Student: A lone tryptophan marks this site on bacterial glycine cleavage system protein H, among isoleucines and acidic side chains. Here is the target: MSNIEQYVEIEDCWVGQCGQEFYVGLLPSTIEKIGNVTFVDRIPIGKILSKGAIIGILETSKLGDWPLKSPVNALVLAFNDKLNKNPALCIACDMDENWIVKCRVQGISVISDLGEARTR

And the starting design, a 93-residue helical minibinder: EDEIERQERYLKKIKKRMKKYIRKRKENGFDDEELEIILRVLDRLYRKIKALRRLAEKGEISEELEKEMRRLYRRVKRVFRILEKLIEELEDQ

Modelled complex:
């Protein structure tokens, strides 16, 4: 359970802060574009994410195989393992449920340094 | 049936060429995590195509099997376009 209070929008993703940790999920506009998700490949703990790089391919109902690109430079701390059994969670409307990875963003300790912060 | 085998051979060739390309780039100092992600997707599609071939060999051909075959072929084409775009981006860096 995350206590995300603020987030920024970067490309296809929202990025929300909880303490020194950041969560990444799909924006509502992205969800509308791609439709239902039937597969989310696991992203391993310890993986280094590069902003703009493909970090996975989602199986989606509207766009088929669709490349998810990282919104940040970061170290992966956790994958949302609920997505293994229920990939459709990544298109839920609740940030506490639809996040894909938890990470530490390189060189960033405050969400406003990533962009315009919004309140949930 | 013959179409299933043709698609399986095609995909196997792409996987082999991609592995060679990744190896050659590693020899030149590159670390291609994105290409490895694409390779995993192609391997998953290869396994699905093999499974359909086994059903066809058992005589379990149906409209559903044919529809899934066409769907998998379209997925291979989509993944190949993603691969082409990624290679373009990597070559421009």
């Amino acid at each position: 359970m995350s206590n995300i209070e603020q987030y920024v929008e970067i490309e296809d993703c929202w990025v929300g802060q909880c303490g020194q940790e950041f969560y990444v999920g799909l924006l509502p506009s992205t969800i509308e574009k791609i439709g239902n998700v039937t597969f989310v490949d696991r992203i391993p703990i310890g993986k280094i994410l590069s902003k703009g790089a493909i970090i996975g391919i989602l199986e989606t109902s509207k766009l088929g195989d669709w490349p998810l690109k990282s919104p940040v430079n970061a170290l992966v701390l956790a994958f949302n393992d609920k997505l293994n059994k229920n990939p459709a969670l990544c298109i839920a409307c609740d940030m506490d449920e639809n996040w894909i990875v938890k990470c530490r963003v390189q060189g960033i300790s405050v969400i406003s340094d990533l962009g315009e912060a919004r309140t949930r | 049936e013959d179409e299933i085998e043709r698609q399986e051979r095609y995909l196997k060739k792409i996987k082999k060429r991609m592995k060679k390309y990744i190896r050659k780039r590693k020899e030149n100092g590159f670390d291609d995590e994105e290409l490895e992600i694409i390779l995993r997707v192609l391997d998953r599609l290869y396994r699905k195509i093999k499974a359909l071939r086994r059903l066809a060999e058992k005589g379990e051909i149906s409209e559903e099997l044919e529809k899934e075959m066409r769907r998998l072929y379209r997925r291979v084409k989509r993944v190949f376009r993603i691969l082409e775009k990624l290679i373009e981006e990597l070559e421009d860096q």

How does the binder approach that tryptophan, W66?

Tutor: Its second helix lies along the target's strands around I55 and I57, and its third runs past E59, D65 and P67, which flank W66. All structures and binding outcomes here come from computation, and none is measured.

Student: The first trial combines E34F and V41W in the binder's second helix. What happens?

Tutor: A large predicted loss. Originally, E34 hydrogen-bonds to the backbone of target I54 and V41 rests against target I57. The variant has no reliable pose. Losing that bond or adding bulk could be responsible, but the two mutations cannot be separated.

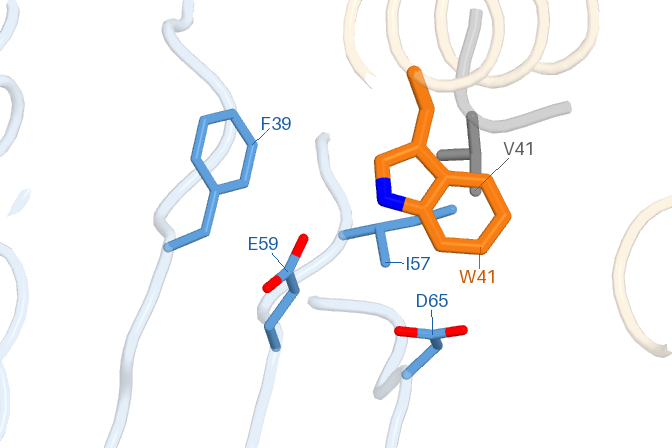
V41W near target F39, I57, E59 and D65, with the old side chain gray, the new one orange and target residues blue. Here and below, any dashes link polar atoms that lie close in one sampled model; the text counts only contacts that most of the models share.

Student: What about R78S, in the third helix?

Tutor: It is predicted to be helpful. Arginine leans on target G64, whereas serine hydrogen-bonds to the backbone of D65. A short polar group probably fits better so near the target's main chain. This becomes the incumbent, the design to beat.

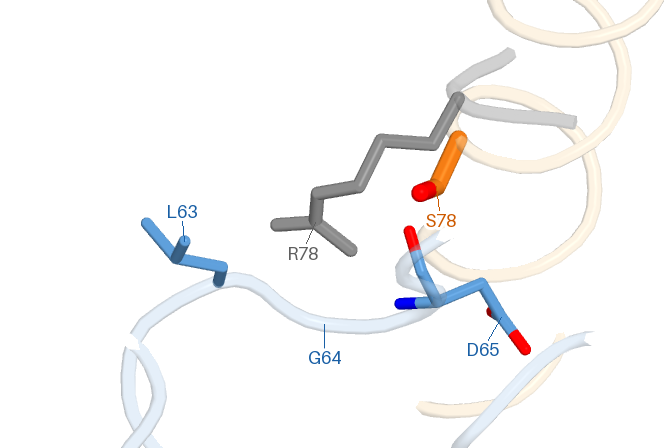
R78S beside target L63, G64 and D65.

Student: And V79I, next door?

Tutor: A predicted gain, so it is carried forward. Valine touches target D65, while the longer isoleucine reaches I57, a more natural hydrophobic partner. Binder I82 also picks up contact with target W66.

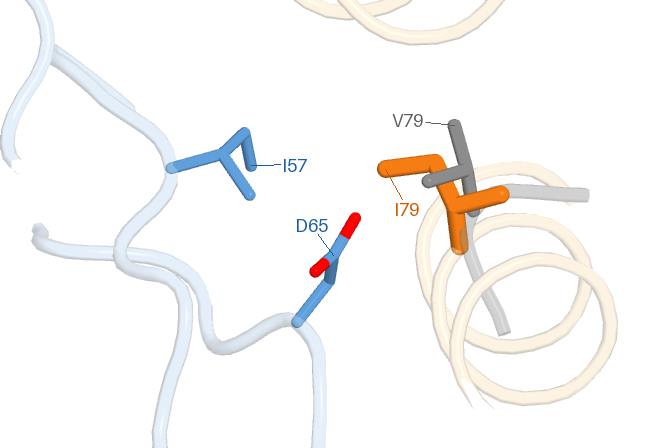
V79I with target I57 and D65.

Student: How does I37L with R75L fare?

Tutor: The pair is predicted to be very harmful. In the incumbent, I37 sits on target I55 and G56, and R75 forms salt bridges with E59 and D65. With both leucines, no convincing pose emerges, and this trial alone cannot assign blame.

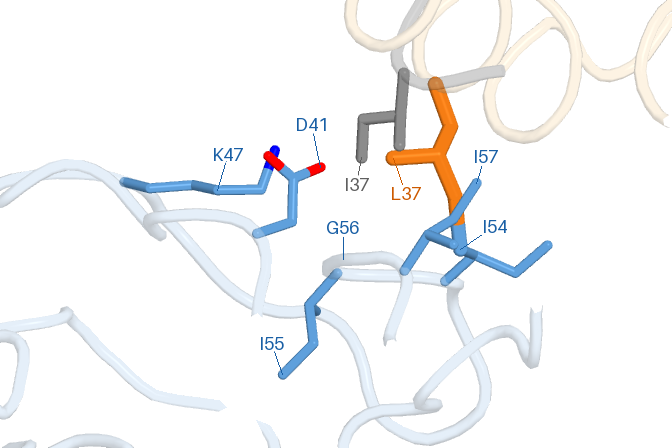
I37L among target D41, K47 and I54 through I57.

Student: What do E33D and R74K do together?

Tutor: They are predicted to be harmless, with no gain, so the incumbent stays. The salt bridge from binder 33 to target K47 dwindles to a glancing contact. Neither residue at 74 consistently meets the target.

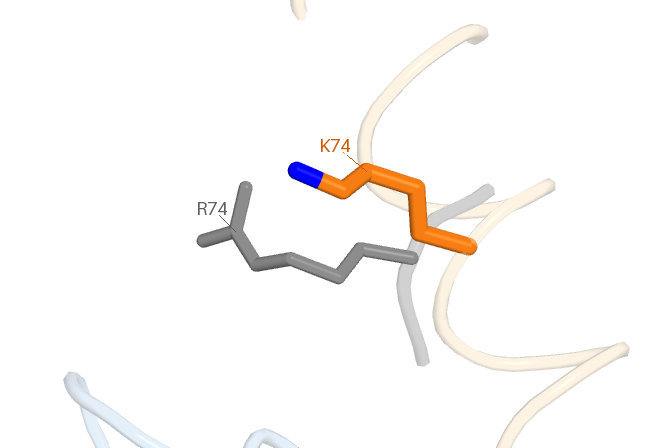
R74K, with no target residue close enough to draw.

Student: And R75L alone?

Tutor: That brings a large predicted loss. Leucine cannot replace arginine's salt bridges to target E59 and D65, and again there is no dependable pose. This mutation is enough to account for the earlier double-leucine result, leaving I37L unjudged.

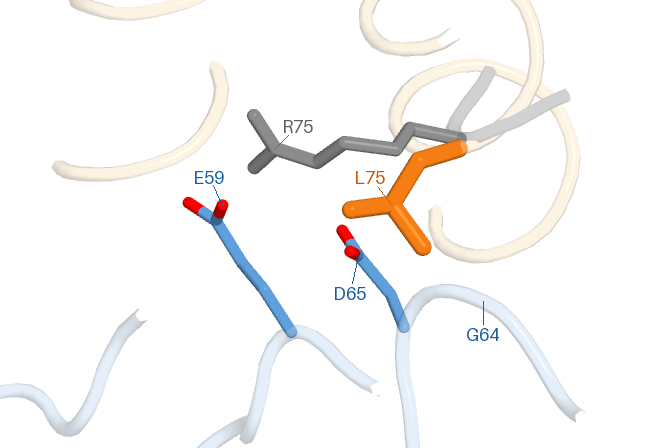
R75L laid onto the incumbent's pose, near target E59, G64 and D65.

Student: How about E34A plus I82Y?

Tutor: Another large predicted loss, with no settled pose. Alanine removes the side chain that bonds to target I54. Tyrosine may crowd the spot where I82 nestles against target I57, D65, W66 and P67. Either could be responsible.

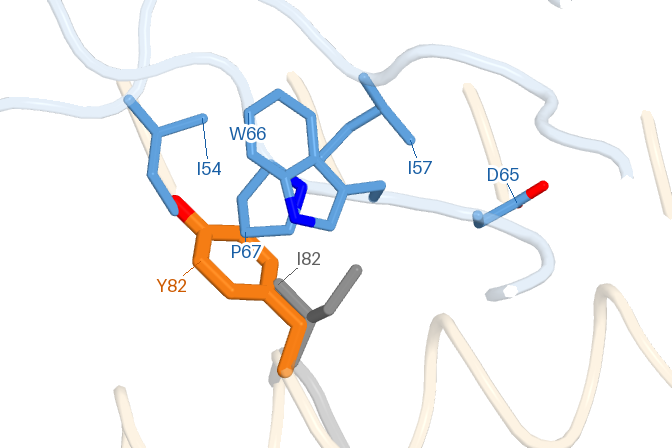
I82Y laid onto the incumbent's pose, near target I54, I57, D65, W66 and P67.

Student: What does E34D do by itself?

Tutor: It is predicted to be very harmful. Yet aspartate, like glutamate, touches target A53 and I54 and hydrogen-bonds to the I54 backbone, so the contacts don't explain it. Perhaps glutamate's extra carbon allows that bond at a better spacing.

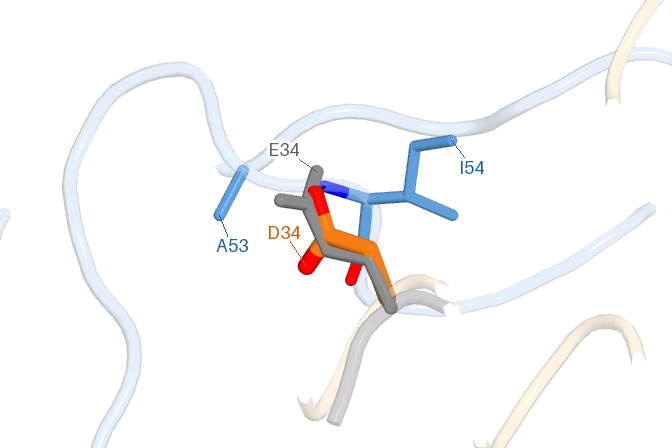
E34D beside target A53 and I54.

Student: And I37V, in the same helix?

Tutor: The predicted loss is large. Valine still meets target I55 and G56, but binder S78 loses its hydrogen bond to D65, and I82 leaves W66. A smaller side chain here may shift how both helices sit.

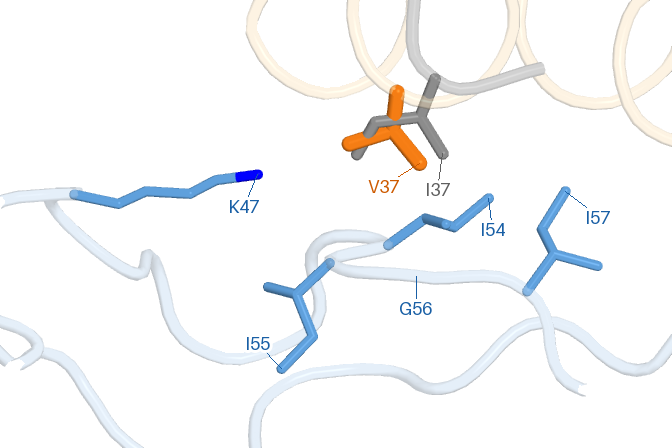
I37V with target K47 and I54 through I57.

Student: What happens with just E33D?

Tutor: No real change is predicted, and it is not kept. This time aspartate preserves glutamate's salt bridge to target K47, suggesting that either acid serves.

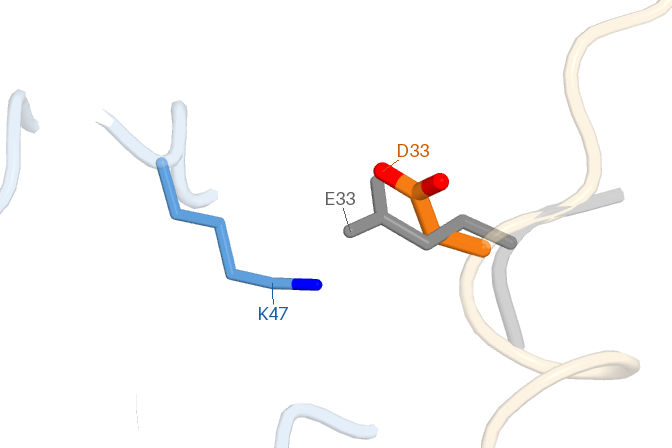
E33D and target K47.

Student: Suppose E33D comes with Y73K, in the third helix.

Tutor: That gives a predicted gain, and both mutations enter the incumbent. The bridge to target K47 persists, while neither tyrosine nor lysine at 73 has a lasting target contact. Since E33D alone changes little, Y73K seems to make the difference, though the contacts don't show how.

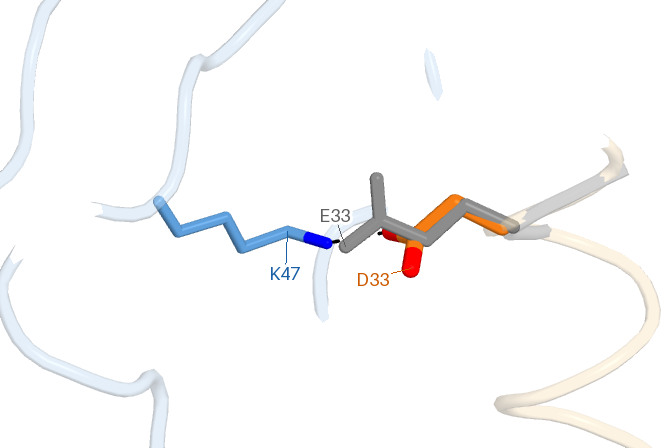
E33D next to target K47.

Student: What about I82P?

Tutor: A large loss is predicted. Isoleucine covers target I57, D65, W66 and P67, whereas the proline variant finds no reliable pose. Proline lacks the backbone NH that a helix needs, so it probably distorts the third helix as well as giving up packing.

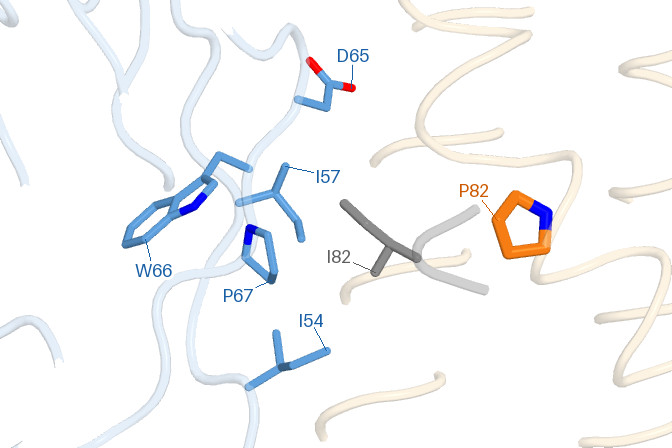
I82P laid onto the incumbent's pose, near target I54, I57, D65, W66 and P67.

Student: How does I37L do alongside R71H, in the third helix?

Tutor: Together they are predicted to be helpful, and both are kept. Binder 37 trades target I55 for D41, R42 and I57, retaining G56. Histidine at 71 gives up arginine's salt bridge to E59 and has no regular partner. Binder D31 gains a bridge to K47 and D33 settles against I43 and P44, while I79 leaves I57. The binder seems to reseat itself, but neither mutation can take the credit alone.

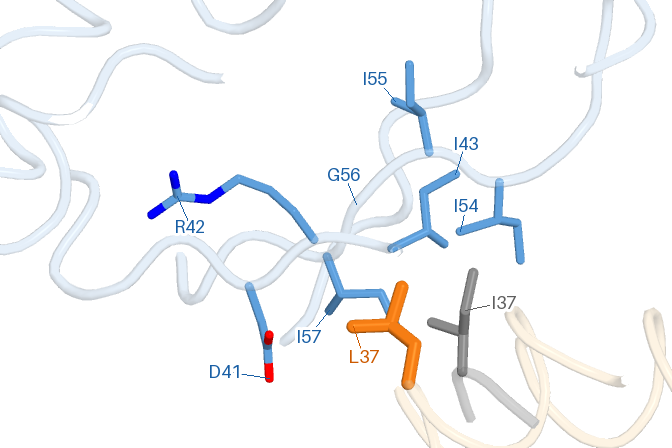
I37L among target D41, R42, I43 and I54 through I57.

Student: What comes of D31E, in the binder's loop, with S78D?

Tutor: The result is a predicted loss. Glutamate at 31 drops the bridge to target K47. Aspartate at 78 keeps the backbone bond to target D65 but puts two negative charges close together. Binder D33 also leaves I43 and P44, and R74 loses a backbone bond to S61. Repulsion is plausible, though either mutation may contribute.

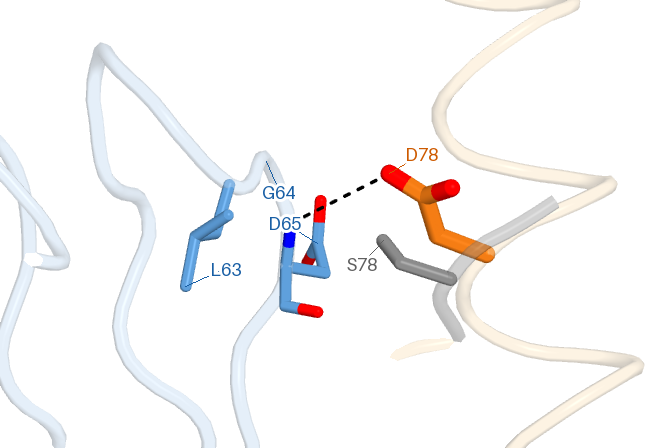
S78D near target L63, G64 and D65.

Student: And S78A?

Tutor: It is predicted to be harmful. Alanine still touches target D65 but loses G64 and the hydrogen bond. Although binder I82 regains I57, D31 parts from K47, and D33 from I43 and P44. Serine's hydroxyl appears to matter beyond its small size.

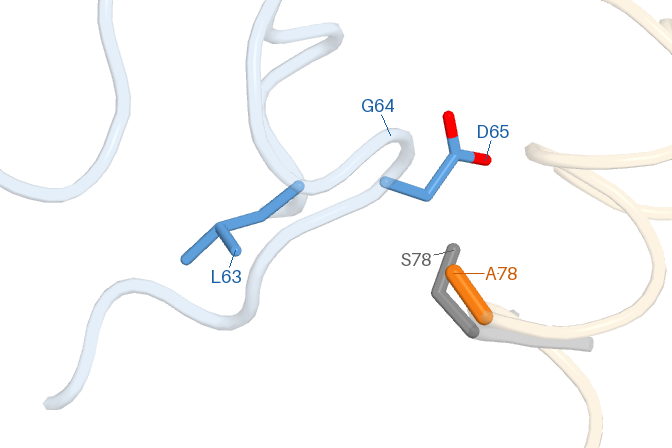
S78A near target L63, G64 and D65.

Student: What about F30K and D32A, in the binder's loop?

Tutor: These are predicted to be harmless but no improvement, so the incumbent stands. Neither position steadily engages the target before or after, and binder D33 merely loses touch with target I43.

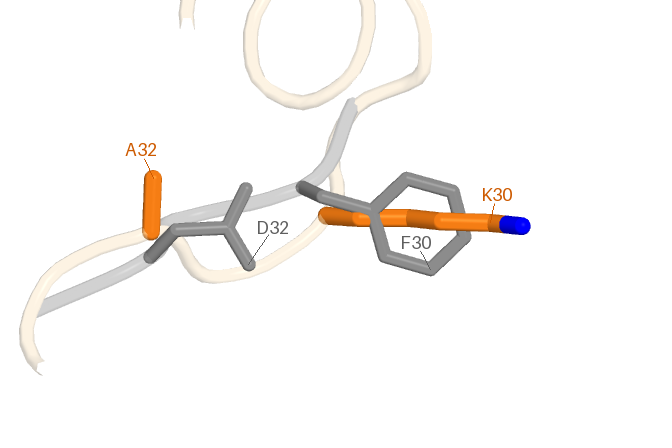
F30K and D32A, with no target residue near enough to draw.

Student: Which design comes out best overall?

Tutor: The one carrying E33D, I37L, R71H, Y73K, R78S and V79I, with a large predicted gain over the start and a confidently modelled interface. Its sequence is: EDEIERQERYLKKIKKRMKKYIRKRKENGFDDDELELILRVLDRLYRKIKALRRLAEKGEISEELEKEMRHLKRRVKSIFRILEKLIEELEDQ

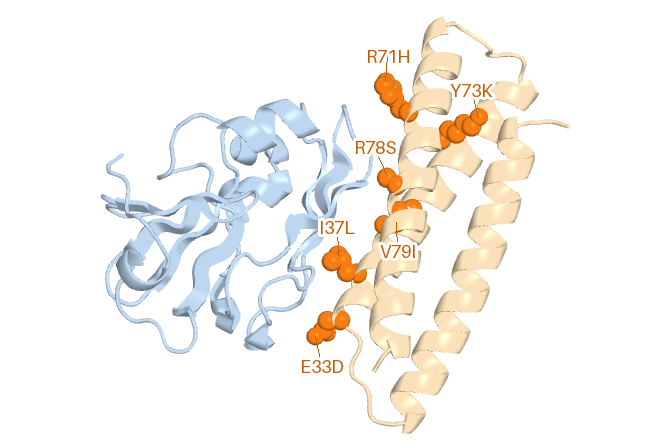
The final complex, with the target pale blue, the binder pale orange and side chains that differ from the start as orange spheres.

Student: So what does this target want from a binder?

Tutor: The predictions favor a hydrophobic center bordered by complementary charges. In the center, binder L37 and V41 cover target I57, I79 rests against D65, and I82 lies on W66 and P67. Around them, binder R75 bridges target E59 and D65, and that arginine is the charge with the clearest support. R40, R44 and K48 add bridges to target D41 and E59, though none is varied here. Acids at binder 31 and 33 face target K47.

The target's exposed backbone needs well-fitted partners, with glutamate at binder 34 for I54 and serine at 78 for D65. The predictions argue against shortening the side chains at 34 or 37, replacing R75 with leucine, removing the hydroxyl at 78 or putting proline at 82. Aromatics at 34, 41 and 82, and an acid at 78, also look unfavorable, but that evidence comes only from paired mutations.